Interviewer: The target is a bacterial cupin type-2 domain-containing protein, or possibly one domain of it, with this sequence: MHVVRFTEAPAYTAAGHHDMAMVRLQGREAGPSSDLWAGVSVIAPGGGTTLSASAPEKIYVVLDGTLSISNGEHEVAIGRWDSCRIAGGEERRLVNRTSSPVTVLLVMPLSGDERVPPQVG

The starting design is a 91-residue minibinder: SEAERRARAYREYLRQLRRLAEKYERRADEARKLEGEEKQRALGRVGRKMFAAFMEISDQIEYPEDRGLFAREFLKVNKRLDRGQSDSPQQ

Backbone model:
């Protein structure tokens, strides 16, 4: 069992992200994980990402506010407790089109060299 | 008036943010004197503490549009604090 206190979760940056701030809750610099990492972001009005893809899938869960998510063909607005899966290789763009901040959780698989192998019993 | 009280409250929140920004910008400058992974970990801790302070103040702001404006001001500060951090791969 590995606990990360919110006050100890490291901030991080990523290319193609604007007017948002991000912290890592689990995995990578936030501690050991076998399969997943998790992070939380706050997105200011007009903030978000470029339209881009990653090899691993993504799961977004809106914790507060309303977030617009697009895959380049469709755009939907999702609110508190709603979630969205972006398939591996599927493009996505995030935009906060509201006048309030958006808080969102992201969960993604770790890449192979980032994993801590599970203990085999 | 309500408009005057709202404007006064917002100016006070901005003053709090500026004091925190000065504190954490000094800490970020100290962190940048480190090298490699030690620098990255120290900058990450500074950014996190500023993020937490921002959220605590933001939760006190009554008006949604004022919270939005406040978040934009915070992100200007946060961009300066992030200077020297390596970007994470694919998000």
């Amino acid at each position: 069992m590995h606990v990360v206190r919110f006050t100890e979760a490291p901030a991080y940056t990523a290319a193609g992200h604007h007017d948002m701030a991000m912290v890592r809750l689990q995995g990578r610099e936030a501690g050991p994980s076998s399969d997943l990492w998790a992070g939380v972001s706050v997105i200011a009005p007009g903030g978000g990402t470029t339209l881009s893809a990653s090899a691993p899938e993504k799961i977004y869960v809106v914790l507060d506010g309303t977030l617009s998510i697009s895959n380049g063909e469709h755009e939907v607005a999702i609110g508190r407790w709603d979630s969205c899966r972006i398939a591996g290789g599927e493009e996505r763009r995030l935009v906060n089109r509201t006048s309030s901040p958006v808080t969102v959780l992201l969960v993604m698989p770790l890449s192979g060299d980032e994993r801590v192998p599970p203990q085999v019993g | 008036s309500e408009a005057e009280r709202r404007a006064r409250a917002y100016r006070e929140y901005l003053r709090q943010l500026r004091r925190l920004a000065e504190k954490y910008e000094r800490r970020a400058d100290e962190a940048r004197k480190l090298e490699g992974e030690e620098k990255q970990r120290a900058l990450g801790r500074v950014g996190r503490k500023m993020f937490a302070a921002f959220m605590e103040i933001s939760d006190q702001i009554e008006y949604p549009e004022d919270r939005g404006l406040f978040a934009r001001e915070f992100l200007k500060v946060n961009k300066r604090l992030d200077r020297g951090q390596s970007d994470s791969p694919q998000q």

How does it sit on the target?

Designer: The structures and binding effects here are a model's predictions, plausible perhaps, but not measurements. The binder uses two helices and its tail. From helix 2, Arg48 lies along target residues Thr7 to Pro10, while Phe51, Phe54 and Met55 cover a hydrophobic patch around the target's Phe6 and Val42. Helix 3 runs past the target's Pro101, Ala44, Ala21 and Thr13, and the tail reaches the target's Tyr12, His17 and Trp37.

Interviewer: Each trial is compared with the parent sequence, meaning the best design so far. What does Phe51Ile do in helix 2?

Designer: The modelled interaction gets weaker, so Phe51 stays. Its ring spans the target's Phe6, Ala21, Val23 and Val42, whereas isoleucine cannot be placed reliably. A shorter, branched side chain probably covers this broad patch less well, although the uncertain structure makes that tentative.

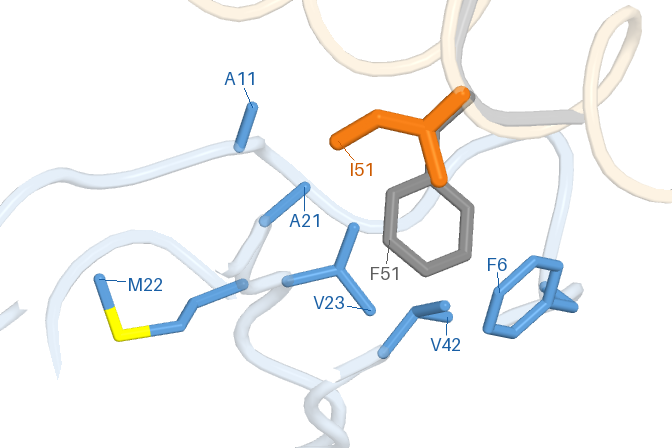
Phe51Ile, with the old side chain in gray, the new one in orange and target residues, including Phe6, Ala21, Val23 and Val42, in blue. The close-ups each come from a single predicted structure, whose polar contacts are dashed; only those that persist from model to model count as bonds in the text.

Interviewer: What about Gln91Lys, at the tip of the tail?

Designer: Predicted binding is about the same, and Gln91 remains. Glutamine rests against the target's Tyr12, Ala14, His17 and Trp37, with backbone hydrogen bonds to Lys58 and Arg92. Lysine retains only Ala14 and His17, and binder Ala71 loses touch with target Pro101. The contacts don't explain why these losses cost so little.

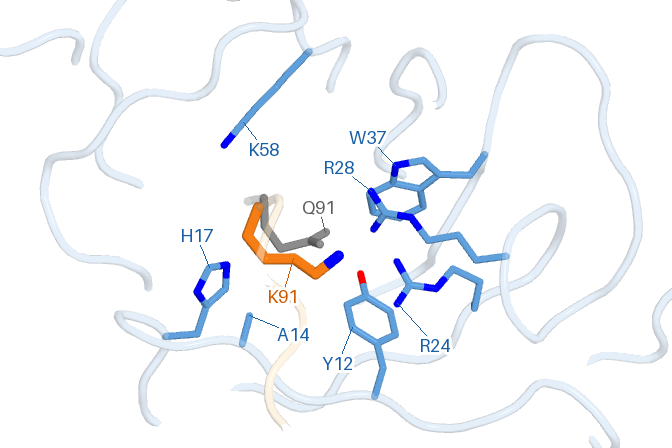
Gln91Lys with the target's Tyr12, Ala14, His17, Trp37 and Lys58.

Interviewer: How does Asp82Met fare in helix 3?

Designer: It is predicted to bind far better and becomes the parent sequence. Aspartate meets only the target's Thr13, while methionine extends along Ala11, Tyr12 and Thr13. Binder Asp87 also gains contact with target Ala15. A flexible, nonpolar side chain likely suits this loop because it covers more surface without the cost of drawing a charge out of water.

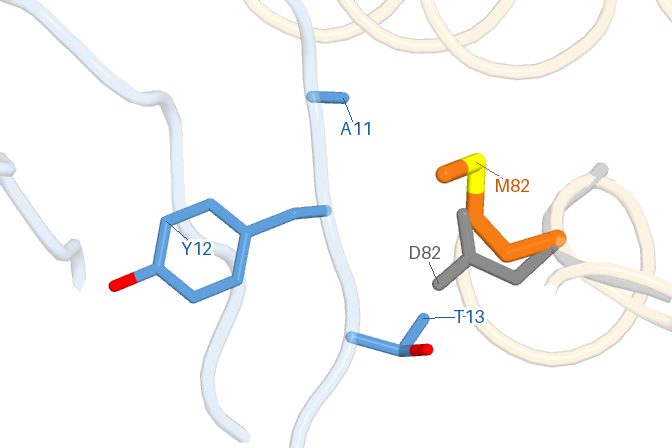
Asp82Met beside the target's Ala11, Tyr12 and Thr13.

Interviewer: And Gln91Asn in the tail?

Designer: The modelled interaction holds steady, so the substitution is not kept. In this parent sequence, glutamine hydrogen-bonds to the target's Tyr12 and His17, and the shorter amide does too. Asparagine gives up target Leu106 but adds Ala14 and a backbone hydrogen bond to Lys58, apparently an even exchange.

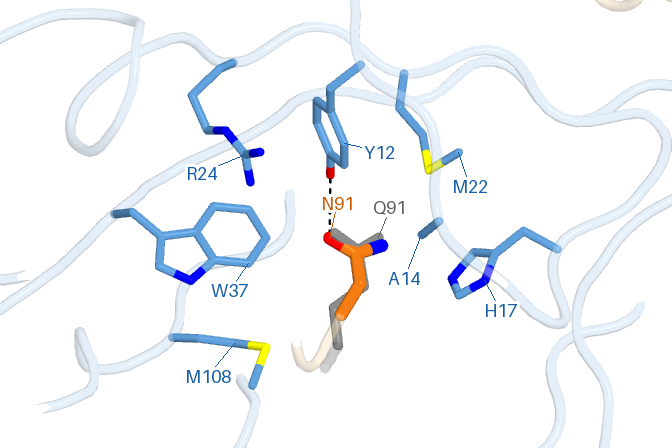
Gln91Asn among the target's Tyr12, Ala14, His17 and Trp37.

Interviewer: What happens with Leu75Val in helix 3?

Designer: The modelled interaction gets stronger, and Val75 is carried forward. Leucine contacts the target's Asp19, Met20, Ala21 and Ala44. Valine keeps all but Ala21, which binder Asn78 now meets, while binder Arg48 loses a hydrogen bond to the backbone of target Glu8. The smaller side chain may let the helix settle more comfortably against the target's strand.

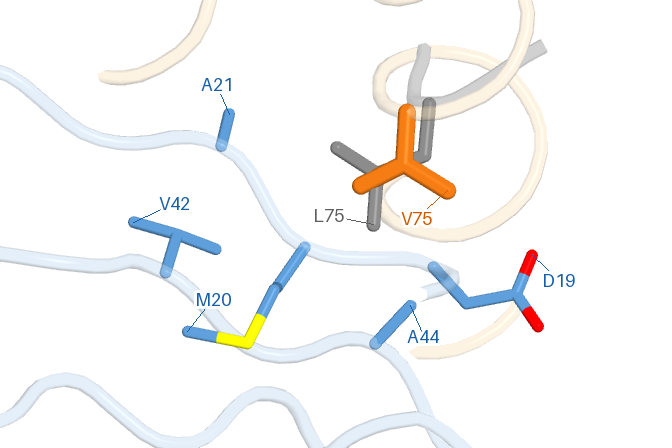
Leu75Val with the target's Asp19, Met20, Ala21 and Ala44.

Interviewer: In the same helix, what comes of Glu65Gly?

Designer: There is no real change in predicted binding, and Glu65 stays. Glutamate only grazes the target's Ser99 and Ser100, and glycine just brushes Ser99. At this edge of the interface, the side chain seems to offer little that could be lost.

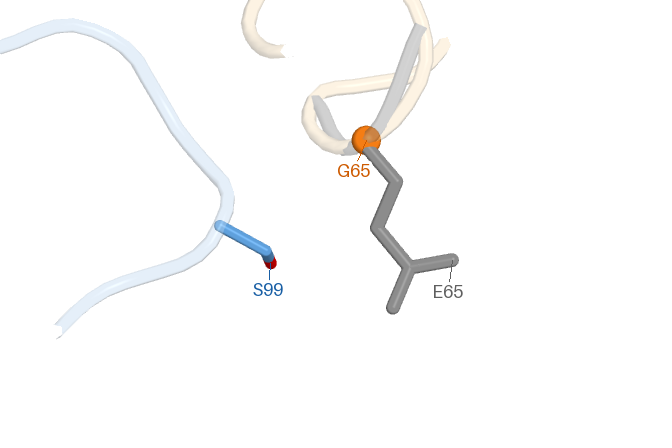
Glu65Gly near the target's Ser99.

Interviewer: What does Gln85Leu do in the loop after that helix?

Designer: It is predicted to bind about as well, leaving the parent sequence as it is. Glutamine hydrogen-bonds to the target backbone at Ala11 and Thr13. Leucine cannot do so and leans on Tyr12 instead. Binder Met82 also loses target Ala11 and Tyr12, and binder Asp87 loses target Ala15. The new nonpolar contact may compensate, but the balance isn't obvious.

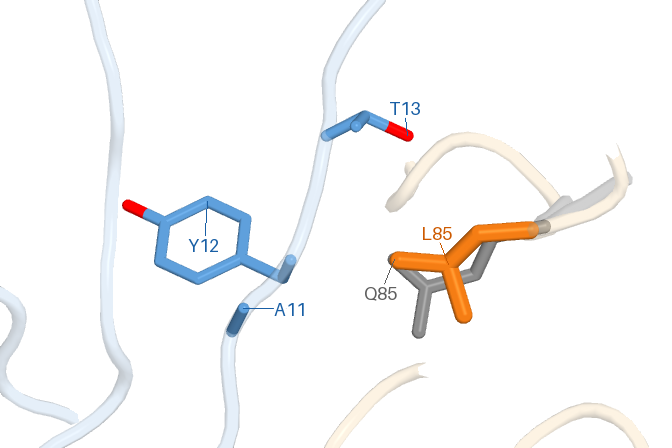
Gln85Leu alongside the target's Ala11, Tyr12 and Thr13.

Interviewer: How about Arg72Lys in helix 3?

Designer: The modelled interaction is much the same, so arginine is retained. It lies against the target's Ala44 and Pro45, whereas lysine reaches only Pro45. Both are long and positively charged, and the Ala44 contact from this position appears dispensable.

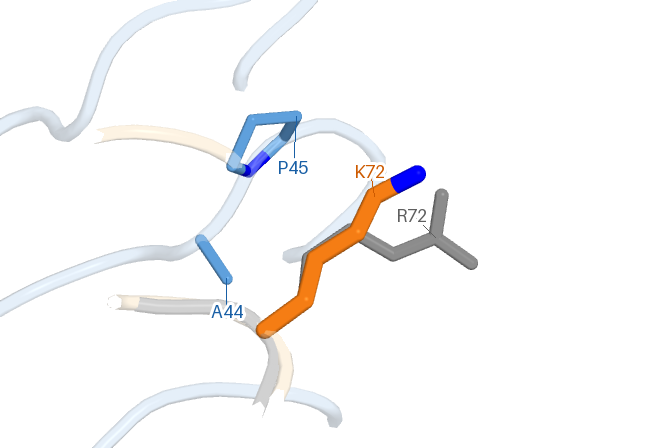
Arg72Lys next to the target's Ala44 and Pro45.

Interviewer: What is the result of Arg48Gly in helix 2?

Designer: This design is predicted to bind better, and Gly48 joins the parent sequence. Arginine hydrogen-bonds to the backbone of target Thr7 and lies over Glu8, Ala9 and Pro10. Glycine merely skims target Ala9, Pro10, Ala11 and Val23, but other binder residues gain: Lys49 forms a salt bridge with target Glu8, Ala52 meets target Phe6, and Met55 reaches target Val42. Removing the long side chain plausibly lets the rest of the helix fit better.

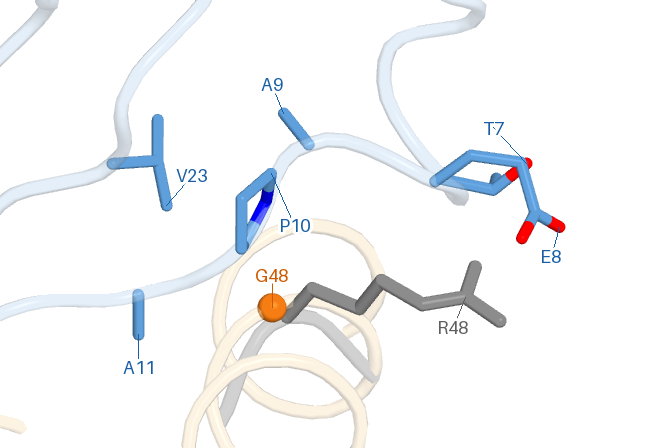
Arg48Gly with the target's Thr7 through Ala11 and Val23.

Interviewer: Back in helix 3, what does Arg72Ile give?

Designer: Predicted binding stays level, and isoleucine is not adopted. In the current parent sequence, arginine both touches target Pro45 and hydrogen-bonds to its backbone. Isoleucine keeps only the nonpolar contact, suggesting that neither the bond nor the charge adds much.

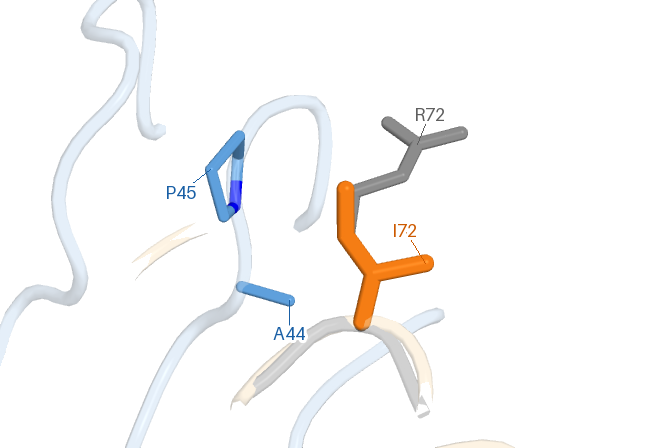
Arg72Ile beside the target's Ala44 and Pro45.

Interviewer: And Glu65Asp, earlier in that helix?

Designer: The modelled interaction hardly shifts, so Glu65 remains. Aspartate replaces glancing contact with the target's Ser99 and Ser100 with a hydrogen bond to Ser99. A bond at the rim competes with water, which may be why it brings no clear gain.

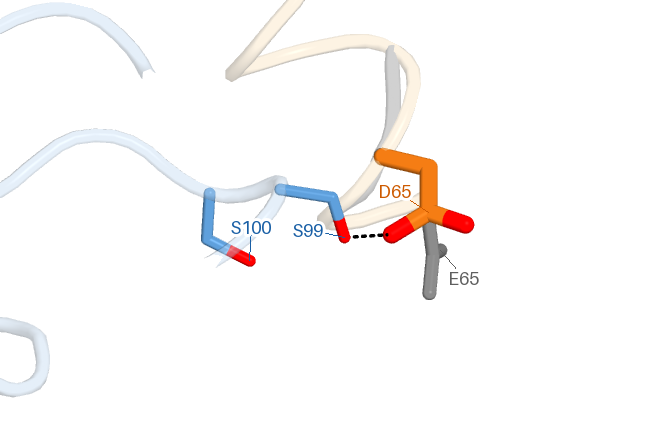
Glu65Asp near the target's Ser99 and Ser100.

Interviewer: What if the charge is reversed, with Glu65Arg?

Designer: That is predicted to bind about equally well and is not carried forward. Like glutamate, arginine only brushes the target's Ser99 and Ser100. Elsewhere, binder Arg72 gains target Ala44, and binder Gln85 loses its hydrogen bond to target Ala11. Position 65 appears indifferent to charge.

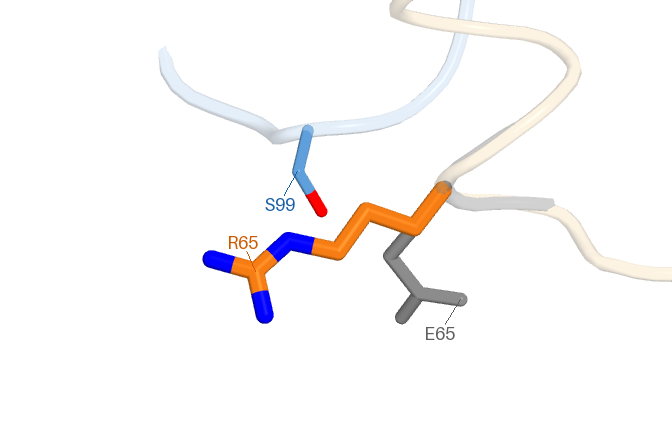
Glu65Arg with the target's Ser99.

Interviewer: How does Arg72Leu compare, also in helix 3?

Designer: It leaves the modelled interaction essentially unchanged, and Arg72 stays. Leucine touches the target's Ala44 as well as Pro45, but lacks arginine's hydrogen bond to the Pro45 backbone. Binder Gln85 also loses its bond to target Ala11. Every side chain tried here reaches Pro45, which may be all this site asks.

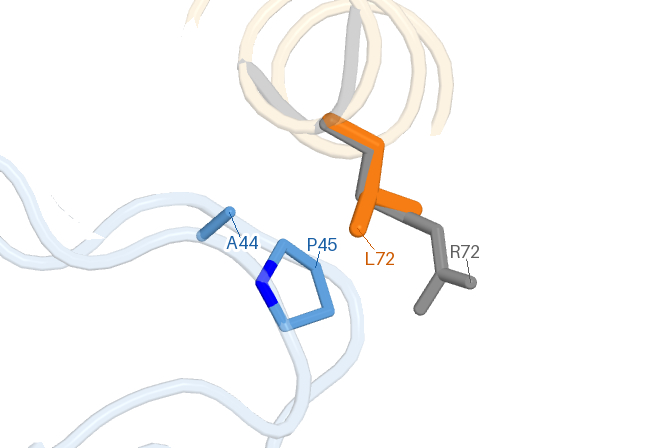
Arg72Leu alongside the target's Ala44 and Pro45.

Interviewer: What follows from Gln85His in the tail?

Designer: Predicted binding is similar, so glutamine is kept. Histidine trades the hydrogen bonds to the target backbone at Ala11 and Thr13 for contact with Tyr12, and binder Arg72 picks up target Ala44. As with leucine, lying against the tyrosine seems a fair replacement for the polar contacts.

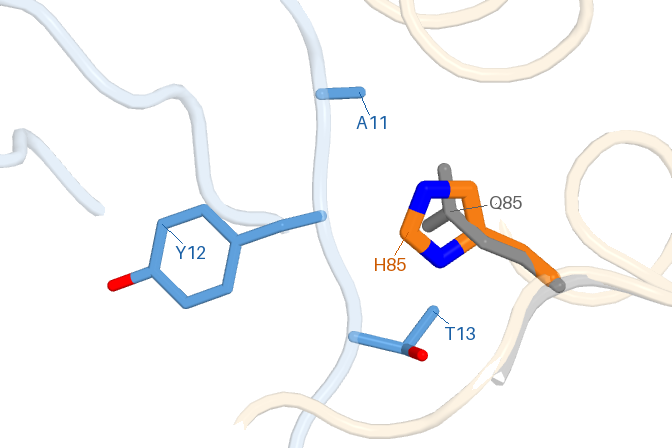
Gln85His next to the target's Ala11, Tyr12 and Thr13.

Interviewer: At the tail's tip, what does Gln91Glu do?

Designer: The modelled interaction is about as strong as before, and the parent sequence stands. Glutamate gains a salt bridge with target Arg24 and keeps Tyr12, Trp37, Leu106 and Arg92, but loses Ala14 and His17. Binder Arg72 again gains target Ala44 as binder Gln85 loses its bond to target Ala11. The charge pair may simply offset the lost hydrogen bonds.

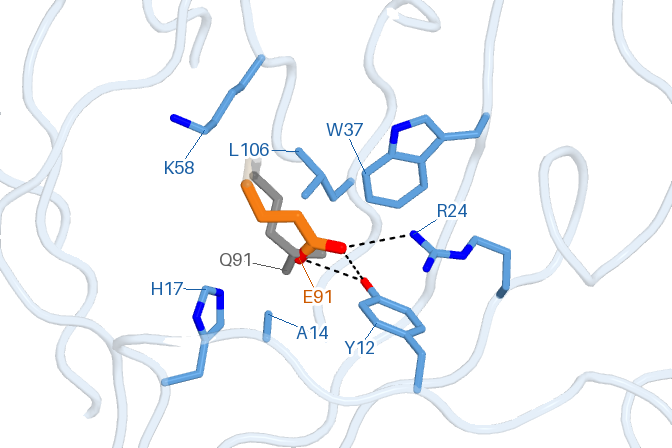
Gln91Glu among the target's Tyr12, His17, Arg24, Trp37 and Leu106.

Interviewer: How does Gly48Val turn out in helix 2?

Designer: It is predicted to bind comparably, so Gly48 remains. Valine makes fuller contact than glycine, against the target's Thr7, Glu8, Ala9 and Val23. However, binder Ala52 loses target Thr7, and binder Met55 loses target Phe6 and Val42. Bulk here seems to cost contacts farther along the helix, a price that valine recovers and arginine does not.

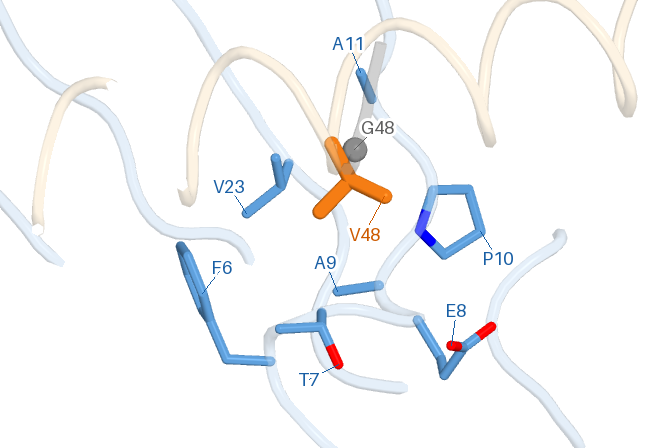
Gly48Val with the target's Phe6 through Ala11 and Val23.

Interviewer: And Asp87Glu in the tail?

Designer: Little changes in predicted binding, and Asp87 stays. Both acids lie along the target's Thr13, Ala14 and Ala15, but glutamate lacks the hydrogen bond to Thr13, and binder Met82 loses target Tyr12. Covering this loop may matter more than that particular bond.

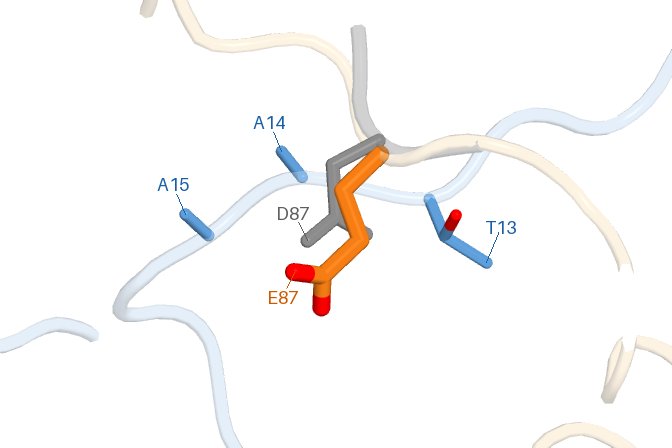
Asp87Glu beside the target's Thr13, Ala14 and Ala15.

Interviewer: Which design comes out best overall?

Designer: The one combining Asp82Met, Leu75Val and Arg48Gly. It is predicted to bind far better than the start, and its interface is modelled with confidence. Its sequence is: SEAERRARAYREYLRQLRRLAEKYERRADEARKLEGEEKQRALGRVGGKMFAAFMEISDQIEYPEDRGLFAREFVKVNKRLMRGQSDSPQQ

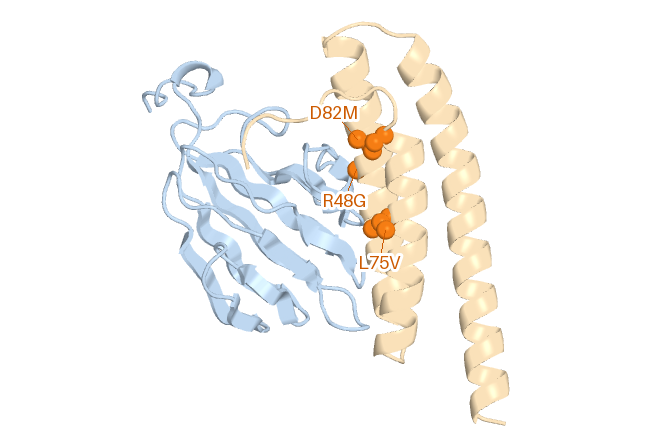
The whole final complex, with the target in pale blue, the binder in pale orange and the side chains that differ from the start as orange spheres.

Interviewer: So what does this target want from a binder?

Designer: The predictions favor a nonpolar helical face with carefully sized side chains. At binder position 51, they prefer phenylalanine to isoleucine over the target's Phe6, Ala21, Val23 and Val42. Binder Phe54, Met55 and Phe74 share that surface, though no trial tests them. The largest gain comes at binder position 82, where methionine in place of aspartate lies along the target's Ala11 to Thr13.

Elsewhere they favor less bulk: valine over leucine at binder position 75, and something small, glycine or valine, at 48, apparently leaving room for neighbours to engage. Binder positions 65, 72, 85, 87 and 91 tolerate every substitution tried, and an added hydrogen bond or salt bridge there brings no clear predicted benefit. The things to avoid are losing the aromatic ring at 51, placing a short acid at 82, and crowding the helices with oversized side chains at 48 and 75.